The starting design is a helical minibinder of 75 residues, set against the CRISPR type III-B/RAMP module-associated protein Cmr5 from Thermomicrobium. However plausible they look, the structures and binding effects described here are computed, not measured.

Target sequence: MSQSQTRAQSHQRTLEQRRAAAAWQCVEAVRKTPYADEYGQLAREAASLVQMHGLGQTLAFLKAKAKEKENEHQHLARDLSRWVSRQLLGEARDDLREWIVNQATVAEYRRATLEALAFLTWLKRFAEAELVKE

Starting binder: SEEEAEQLKLALAIVKYNFKGNFKKTLALIKKARKFMGLDLDEFIALVEIVNDSHDETEEELLQKIMEFFAAVAQ

The predicted pose of the binder on its target:
Amino acid sequence: MSQSQTRAQSHQRTLEQRRAAAAWQCVEAVRKTPYADEYGQLAREAASLVQMHGLGQTLAFLKAKAKEKENEHQHLARDLSRWVSRQLLGEARDDLREWIVNQATVAEYRRATLEALAFLTWLKRFAEAELVKE
Amino acid sequence: SEEEAEQLKLALAIVKYNFKGNFKKTLALIKKARKFMGLDLDEFIALVEIVNDSHDETEEELLQKIMEFFAAVAQ
Repeated sequence: MSQSQTRAQSHQRTLEQRRAAAAWQCVEAVRKTPYADEYGQLAREAASLVQMHGLGQTLAFLKAKAKEKENEHQHLARDLSRWVSRQLLGEARDDLREWIVNQATVAEYRRATLEALAFLTWLKRFAEAELVKE
Repeated sequence: SEEEAEQLKLALAIVKYNFKGNFKKTLALIKKARKFMGLDLDEFIALVEIVNDSHDETEEELLQKIMEFFAAVAQ
């Protein structure tokens, strides 16, 4: 009969903790880029875009604004796509648009959208706290 | 000890700013605790969640959870 806690046992993670960890890592990675401030501004609005227009339209908007360049729009589209695809498909994809259009059932798309919103809520919190915008 | 005193000081500050609704300052203090305690990413996020899930807790209840967390990771 053991009462011990070990440091390894404190590492058990809920889904909410996994969302937060992924969002934190995204903020840490983008901090190293020249567009970190712009990413932070965009992250503040991303969940509202998904709520208003849906996940598919939001990803299309971000890719259109990116104009095939490595900037805040491209980086956010990739971060969002990779998290959602890892949760729903078991693998990370940089661009989820084809799956949304050609493969996702209605139920899968709904779950993808809810997962995106949950992740973006953490991303907004961390971005507001960590990415500079006076 | 000096270590325990610093842990208590950090925990008190985290609680204070959390209940003021200042997430930026609260997170800054959690990051300071991460550096002081040497927390890995999973431990850091666990502490963030302890603080984030404090909606129905008193300041004393949250302080106790943070101090228990510090004690667990120090072992």

The binder rests mainly on its second and third helices. From helix 2, F23 and L27 lie against target F126 and its neighbours, while K31 forms a salt bridge with target E130. From helix 3, F44 meets target W24, I45 covers target A20 and A21, and V48 sits against target W122 and F126. Binder D42 and E43 pair with target R13 and R7. Each trial is compared with the best design so far, called the working design.

Trial 1 makes the swap L39->W in a binder loop, where the leucine only grazes target R7. The bottom line is improved predicted binding, and the variant becomes the working design. The tryptophan finds no lasting partner on the target. Binder E49 is no longer close to the like charge of target E16, which may help, but no direct contact explains the gain.

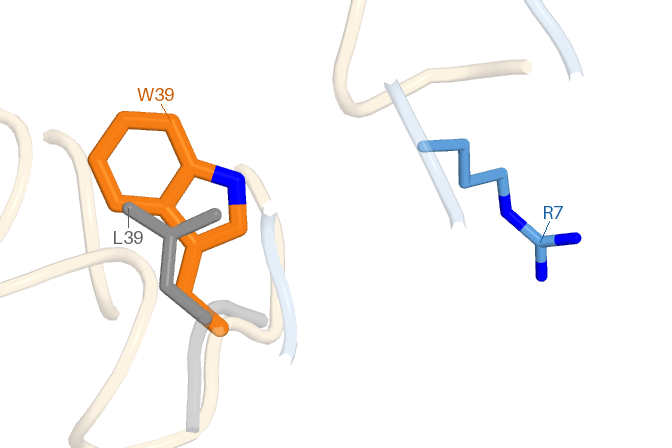
L39->W beside target R7, with the old side chain in gray, the new one in orange and the target in blue. Dashes in these pictures mark polar contacts in a single prediction; the discussion ignores those that don't recur across predictions.

Trial 2 combines L41->V, D42->P and V48->L in helix 3. The original residues touch target A21 and Q25, target R13, and target W122 and F126, respectively. Given these swaps, predicted binding drops sharply. V41 keeps only target A21, P42 loses the salt bridge, and L48 retains both aromatic partners. Proline may also strain the helix, but the blame cannot be apportioned.

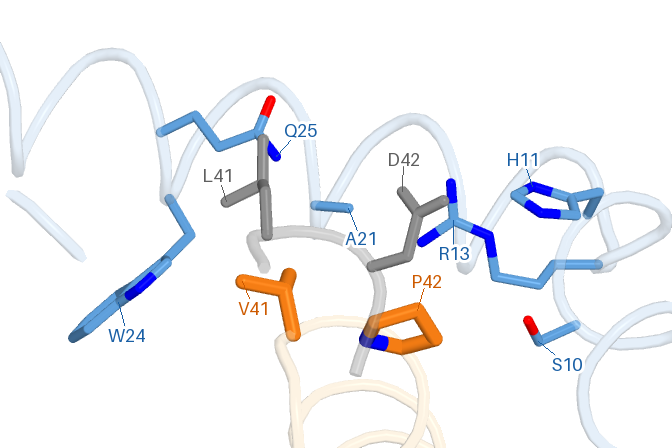
L41->V and D42->P, with target R13, A21, W24 and Q25.

Trial 3 brings together F23->D, A46->Q and V48->W. Binder F23 lies against target R125, F126 and A129, A46 brushes target Q17, and V48 meets target W122 and F126. When introduced, the swaps severely impair modelled binding. The variant cannot be placed reliably, so its contacts are unknown. A charge in a nonpolar patch and crowding by tryptophan are both possible causes.

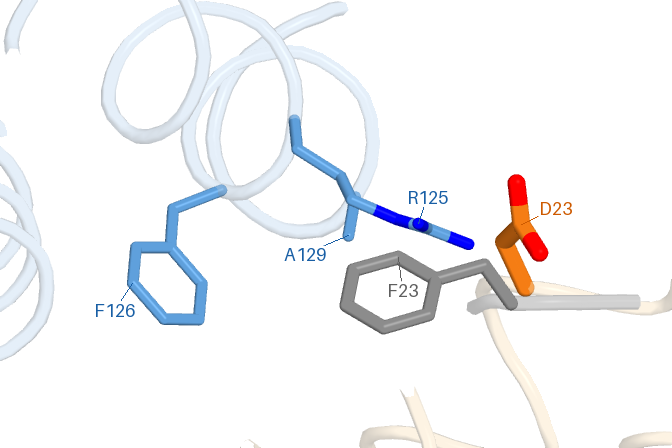
F23->D laid onto the earlier design's pose, with target R125, F126 and A129.

Trial 4 tests F23->Q alone, replacing the ring that covers target R125, F126 and A129. Predicted binding strength is far lower than for the working design. The glutamine only skims target R125 and E128, and binder K24 loses its hydrogen bond to the backbone of target A129. A flexible polar side chain probably cannot replace the ring's broad nonpolar face.

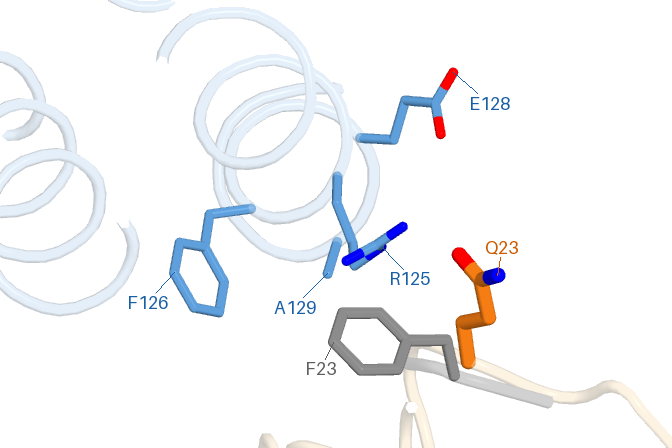
F23->Q, with target R125, F126, E128 and A129.

Trial 5 makes M37->E in helix 2, at a position with no persistent target contact. The prediction is a regression from the working design. The glutamate does not engage the target either, so the contacts leave this loss unexplained.

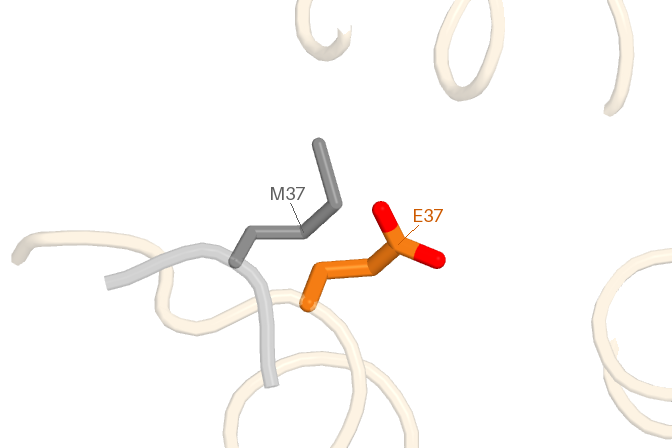
M37->E, with no target residue near enough to draw.

Trial 6 applies V48->N to the valine resting on target W122 and F126. The upshot is much poorer predicted binding. Asparagine touches the same rings, while binder K31 slips away from target W24. The likely problem is chemical: burying an amide costs it hydrogen bonds to water, which aromatic neighbours do little to repay.

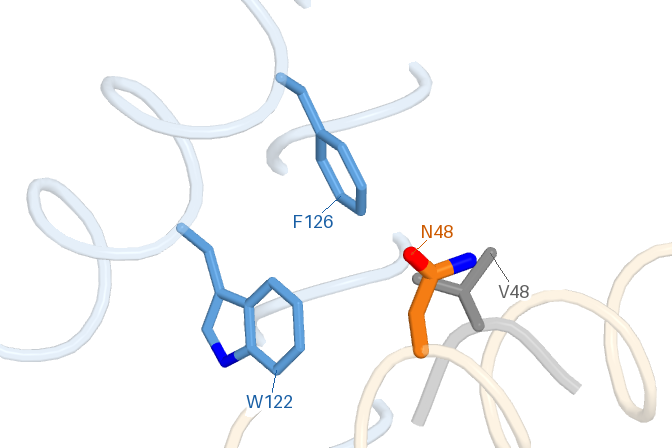
V48->N, with target W122 and F126.

Trial 7 introduces L27->F in helix 2, where the leucine contacts target W24, F126 and E130. With this swap, computed binding drops. The phenylalanine keeps those partners and adds target A129, but binder F23 loses touch with target F126. The larger ring may be taking space that its neighbour uses better.

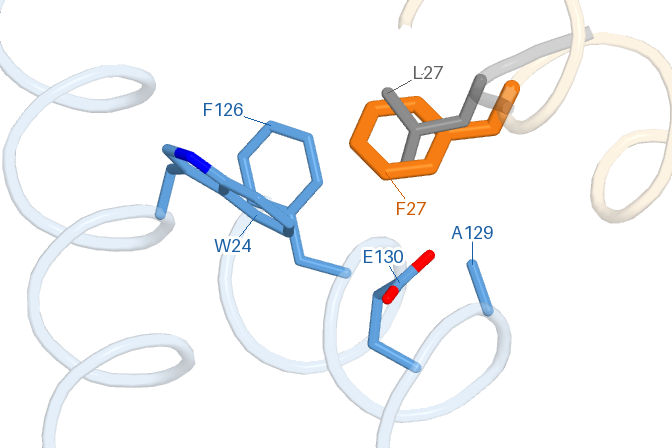
L27->F, with target W24, F126, A129 and E130.

Trial 8 groups K24->L, R34->V and Q75->N. Binder K24 leans on target A129 and hydrogen-bonds to its backbone, R34 grazes target W24, and the terminal Q75 has no regular partner. Together the swaps are predicted to impair binding greatly. No dependable bound arrangement emerges. Removing the lysine's hydrogen bond could contribute, but no swap is isolated here.

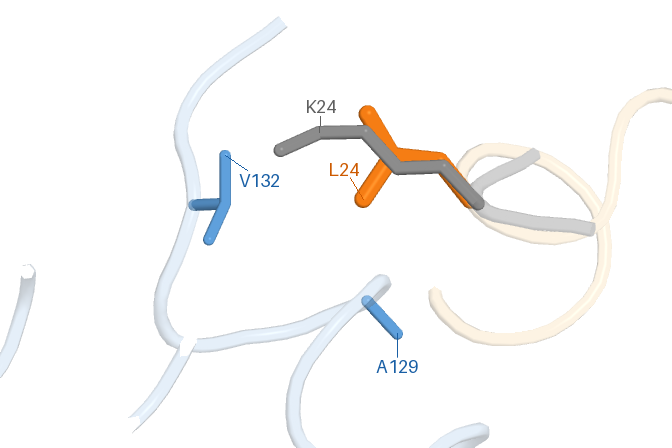
K24->L, with target A129 and V132.

Trial 9 makes L27->I, returning to the leucine beside target W24, F126 and E130. Modelled binding seems weaker than for the working design. Isoleucine touches target W24 and A129 but gives up F126 and E130. Since both tested replacements are also hydrophobic, leucine's particular shape appears to matter.

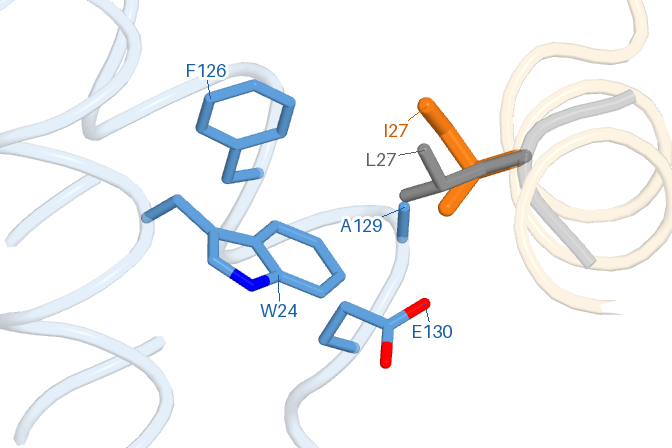
L27->I, with target W24, F126, A129 and E130.

Trial 10 puts A46->S into helix 3, where the alanine lightly touches target Q17. The prediction shows essentially no change, and the working design keeps its alanine. Serine makes only glancing contact with target R7 and Q17, so the added hydroxyl probably has little to gain or lose at this edge.

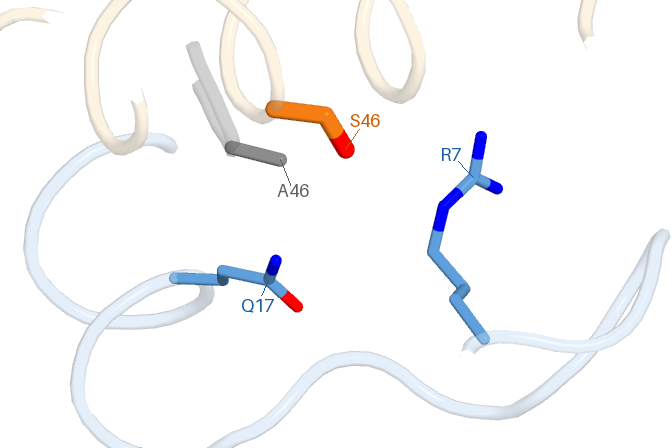
A46->S, with target R7 and Q17.

Trial 11 makes E49->L in helix 3, replacing a glutamate that lies against target Q17 and hydrogen-bonds to it. The result is improved predicted binding, and the swap joins the working design. Leucine contacts target E16, Q17 and W122. It probably benefits from covering the tryptophan and from carrying no negative charge near target E16. The gain comes even though the hydrogen bond disappears, binder L27 leaves target W24, and binder D42 loses its salt bridge to target R13.

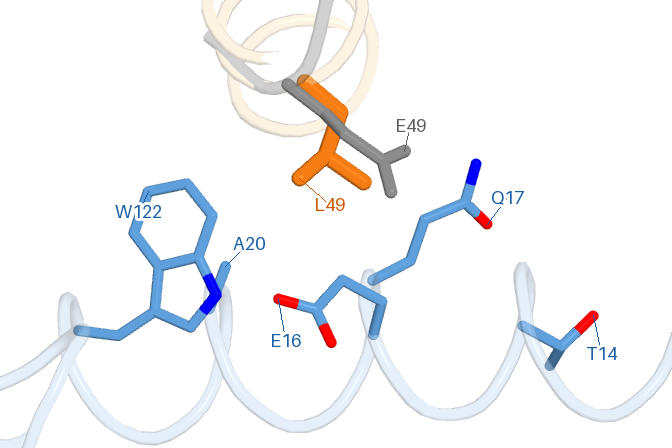
E49->L, with target T14, E16, Q17, A20 and W122.

Trial 12 applies F23->G to the residue lying across target R125, F126 and A129. Expected binding falls steeply. Glycine holds no stable contact, and the binder shifts on the target. As with glutamine, the result suggests that the phenylalanine ring anchors helix 2.

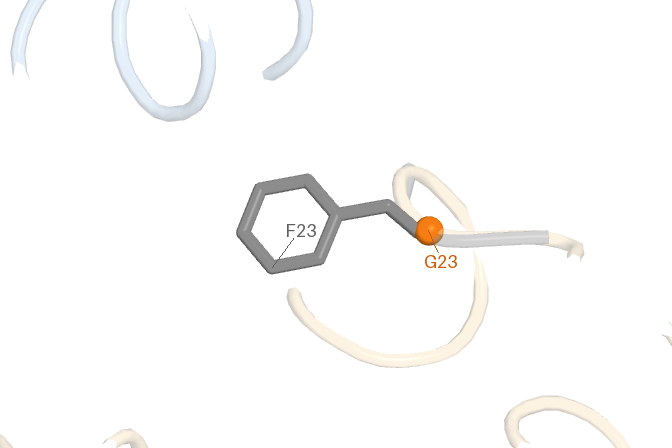
F23->G, with the old binder laid onto the new pose and no target residue near enough to draw.

Trial 13 combines L12->K in helix 1, W39->L in the loop and A46->E in helix 3. None of the outgoing residues consistently touches the target in the working design. When introduced, the swaps improve predicted binding, and all three are carried forward, which restores the original leucine at position 39. Binder K12 and L39 make no sustained contact, while E46 just reaches target S10 and Q17. These faint contacts do not explain the gain, and no single swap can claim it.

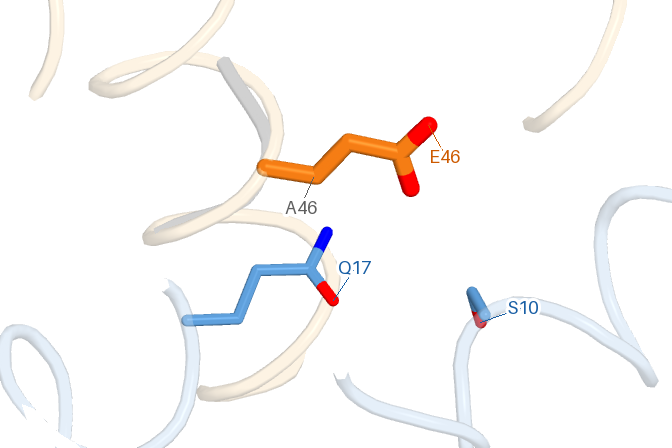
A46->E, with target S10 and Q17 and the old binder laid onto the new pose.

Trial 14 tests M37->A, again at the methionine with no regular target partner. Predicted binding strength is about level with the working design, which stays as it is. Alanine is similarly disengaged. The methionine thus seems dispensable, and the earlier loss with glutamate may reflect the added charge.

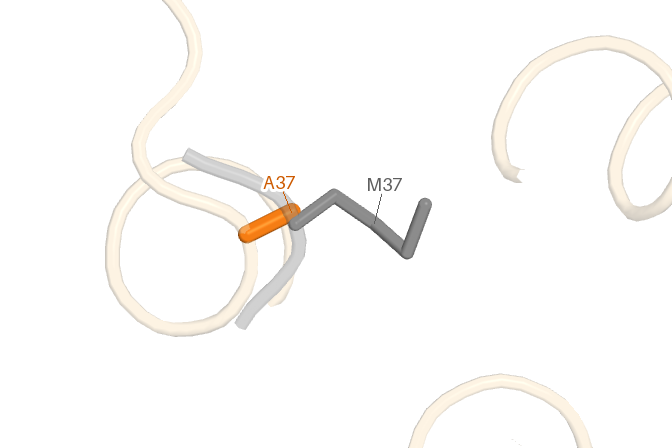
M37->A, with no target residue within drawing range.

Trial 15 makes I45->F in helix 3, where isoleucine covers target Q17, A20 and A21. The computed outcome is a large regression. The ring keeps these contacts and reaches target W24, but binder L41 parts from target Q25 and binder V48 from target F126. The space over the two alanines is probably too tight for phenylalanine to fit without disturbing its neighbours.

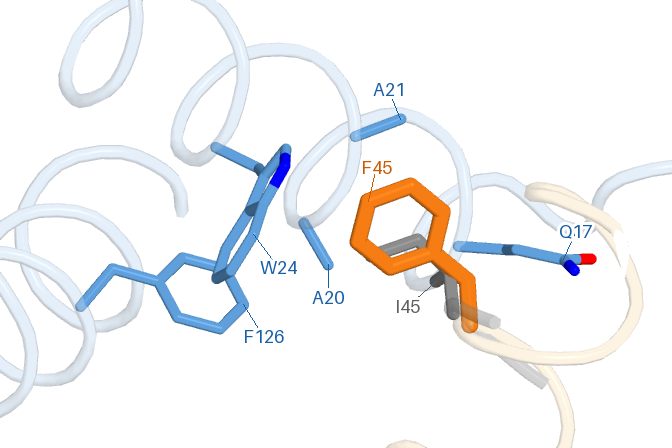
I45->F, with target Q17, A20, A21, W24 and F126.

Trial 16 joins K24->I, E43->T and Q75->I. Beforehand, K24 rests on target A129, E43 forms a salt bridge with target R7, and Q75 brushes target M1. The net effect is poorer predicted binding. I24 still meets target A129, but T43 and I75 hold no contact. The lost salt bridge is a reasonable suspect, though it is not tested alone.

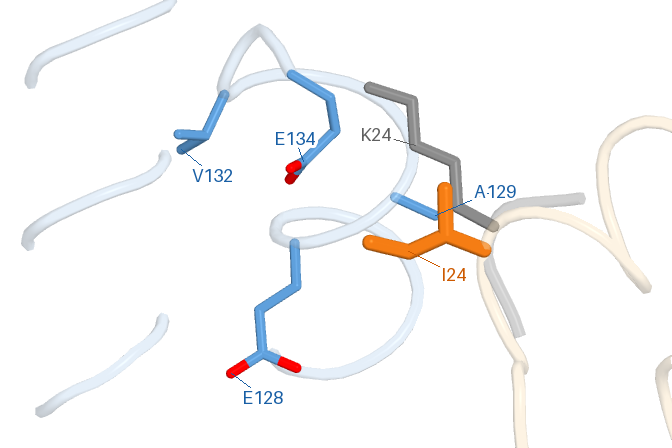
K24->I, with target E128, A129, V132 and E134.

Trial 17 combines K16->E, D40->S and L49->E. Binder K16 in helix 1 and D40 in the loop lack lasting partners, whereas L49 touches target E16, Q17 and W122. Given these swaps, modelled binding drops. The first two positions remain unengaged, and E49 keeps target Q17 and W122 but not E16. This agrees with trial 11, where leucine alone outperforms glutamate, although the other swaps may contribute.

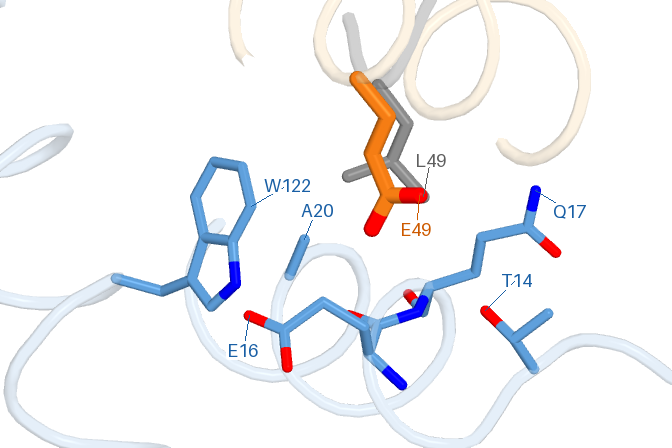
L49->E, with target T14, E16, Q17, A20 and W122.

Trial 18 makes K31->H, R34->E and E43->D. Binder K31 lies along target W24 and pairs with target E130, despite the nearby positive charge of target R31. Binder R34 skims target W24, and E43 pairs with target R7. The swaps are expected to impair binding severely. H31 retains only target W24, and neither E34 nor D43 keeps a contact. Both salt bridges vanish, plausibly because histidine is short and mostly neutral and aspartate has less reach than glutamate. Their separate costs are unknown.

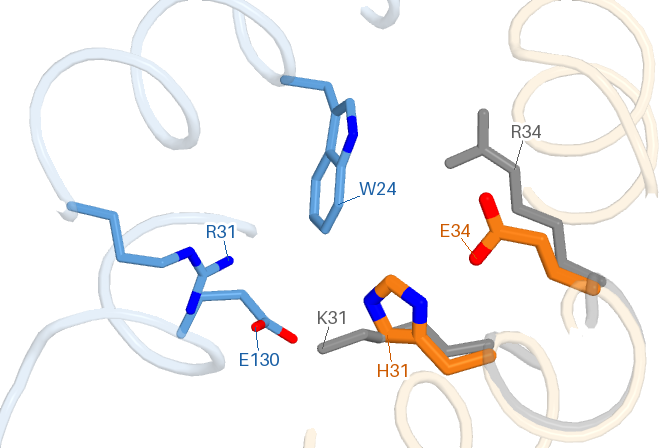
K31->H and R34->E, with target W24, R31 and E130.

Trial 19 introduces F44->L in helix 3, where the phenylalanine meets target W24. Predicted binding is weaker than for the working design. Leucine still touches that tryptophan, and binder L27 and L41 now do so too. These additions apparently fail to make up for the contact between two aromatic rings.

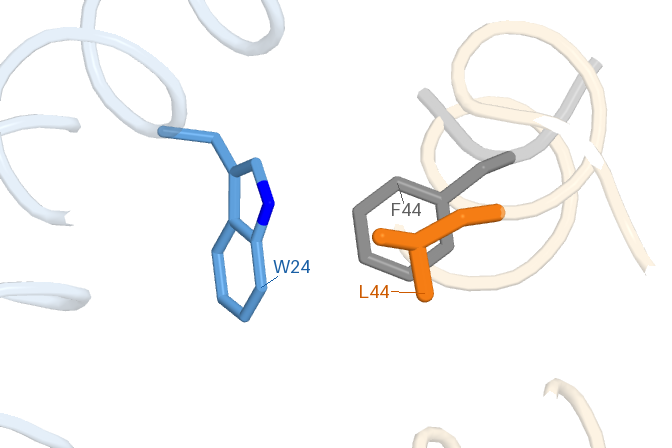
F44->L, with target W24.

The best design overall is the one from trial 13. It differs from the start by L12->K, A46->E and E49->L, is predicted to bind far better, and has a confidently modelled interface.

Final binder: SEEEAEQLKLAKAIVKYNFKGNFKKTLALIKKARKFMGLDLDEFIELVLIVNDSHDETEEELLQKIMEFFAAVAQ

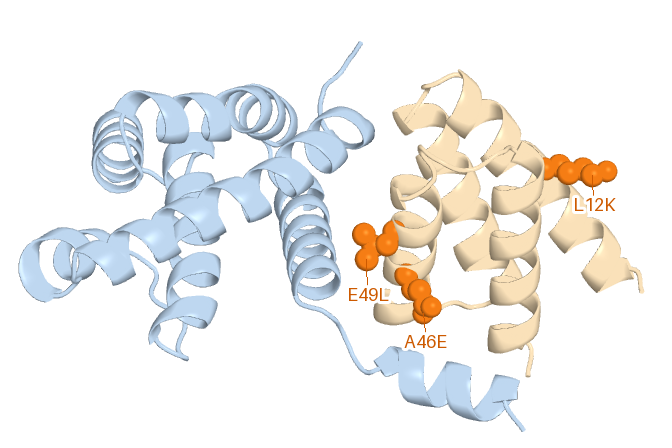
The whole final complex, with the target in pale blue, the binder in pale orange and the side chains that differ from the start as orange spheres.

Against this target, the predictions favor a closely fitted hydrophobic core. On the binder, that means phenylalanine at 23 over target R125, F126 and A129, leucine at 27 beside target F126, and phenylalanine at 44 against target W24. It also means isoleucine at 45 over target A20 and A21, and a compact nonpolar valine at 48 against target W122 and F126. At binder position 49, near target E16 and W122, leucine is preferred to glutamate.

Around this core, the favored design keeps salt bridges from binder K31, D42 and E43 to target E130, R13 and R7, respectively, though these binder residues are only changed in groups. Binder N52 and the backbone of V73 add hydrogen bonds to target R125 and R7 whose worth is untested. The predictions argue against polar residues at binder positions 23 and 48, glycine at 23, aromatic bulk at 27 or 45, isoleucine at 27, leucine in place of the ring at 44, and glutamate at 37.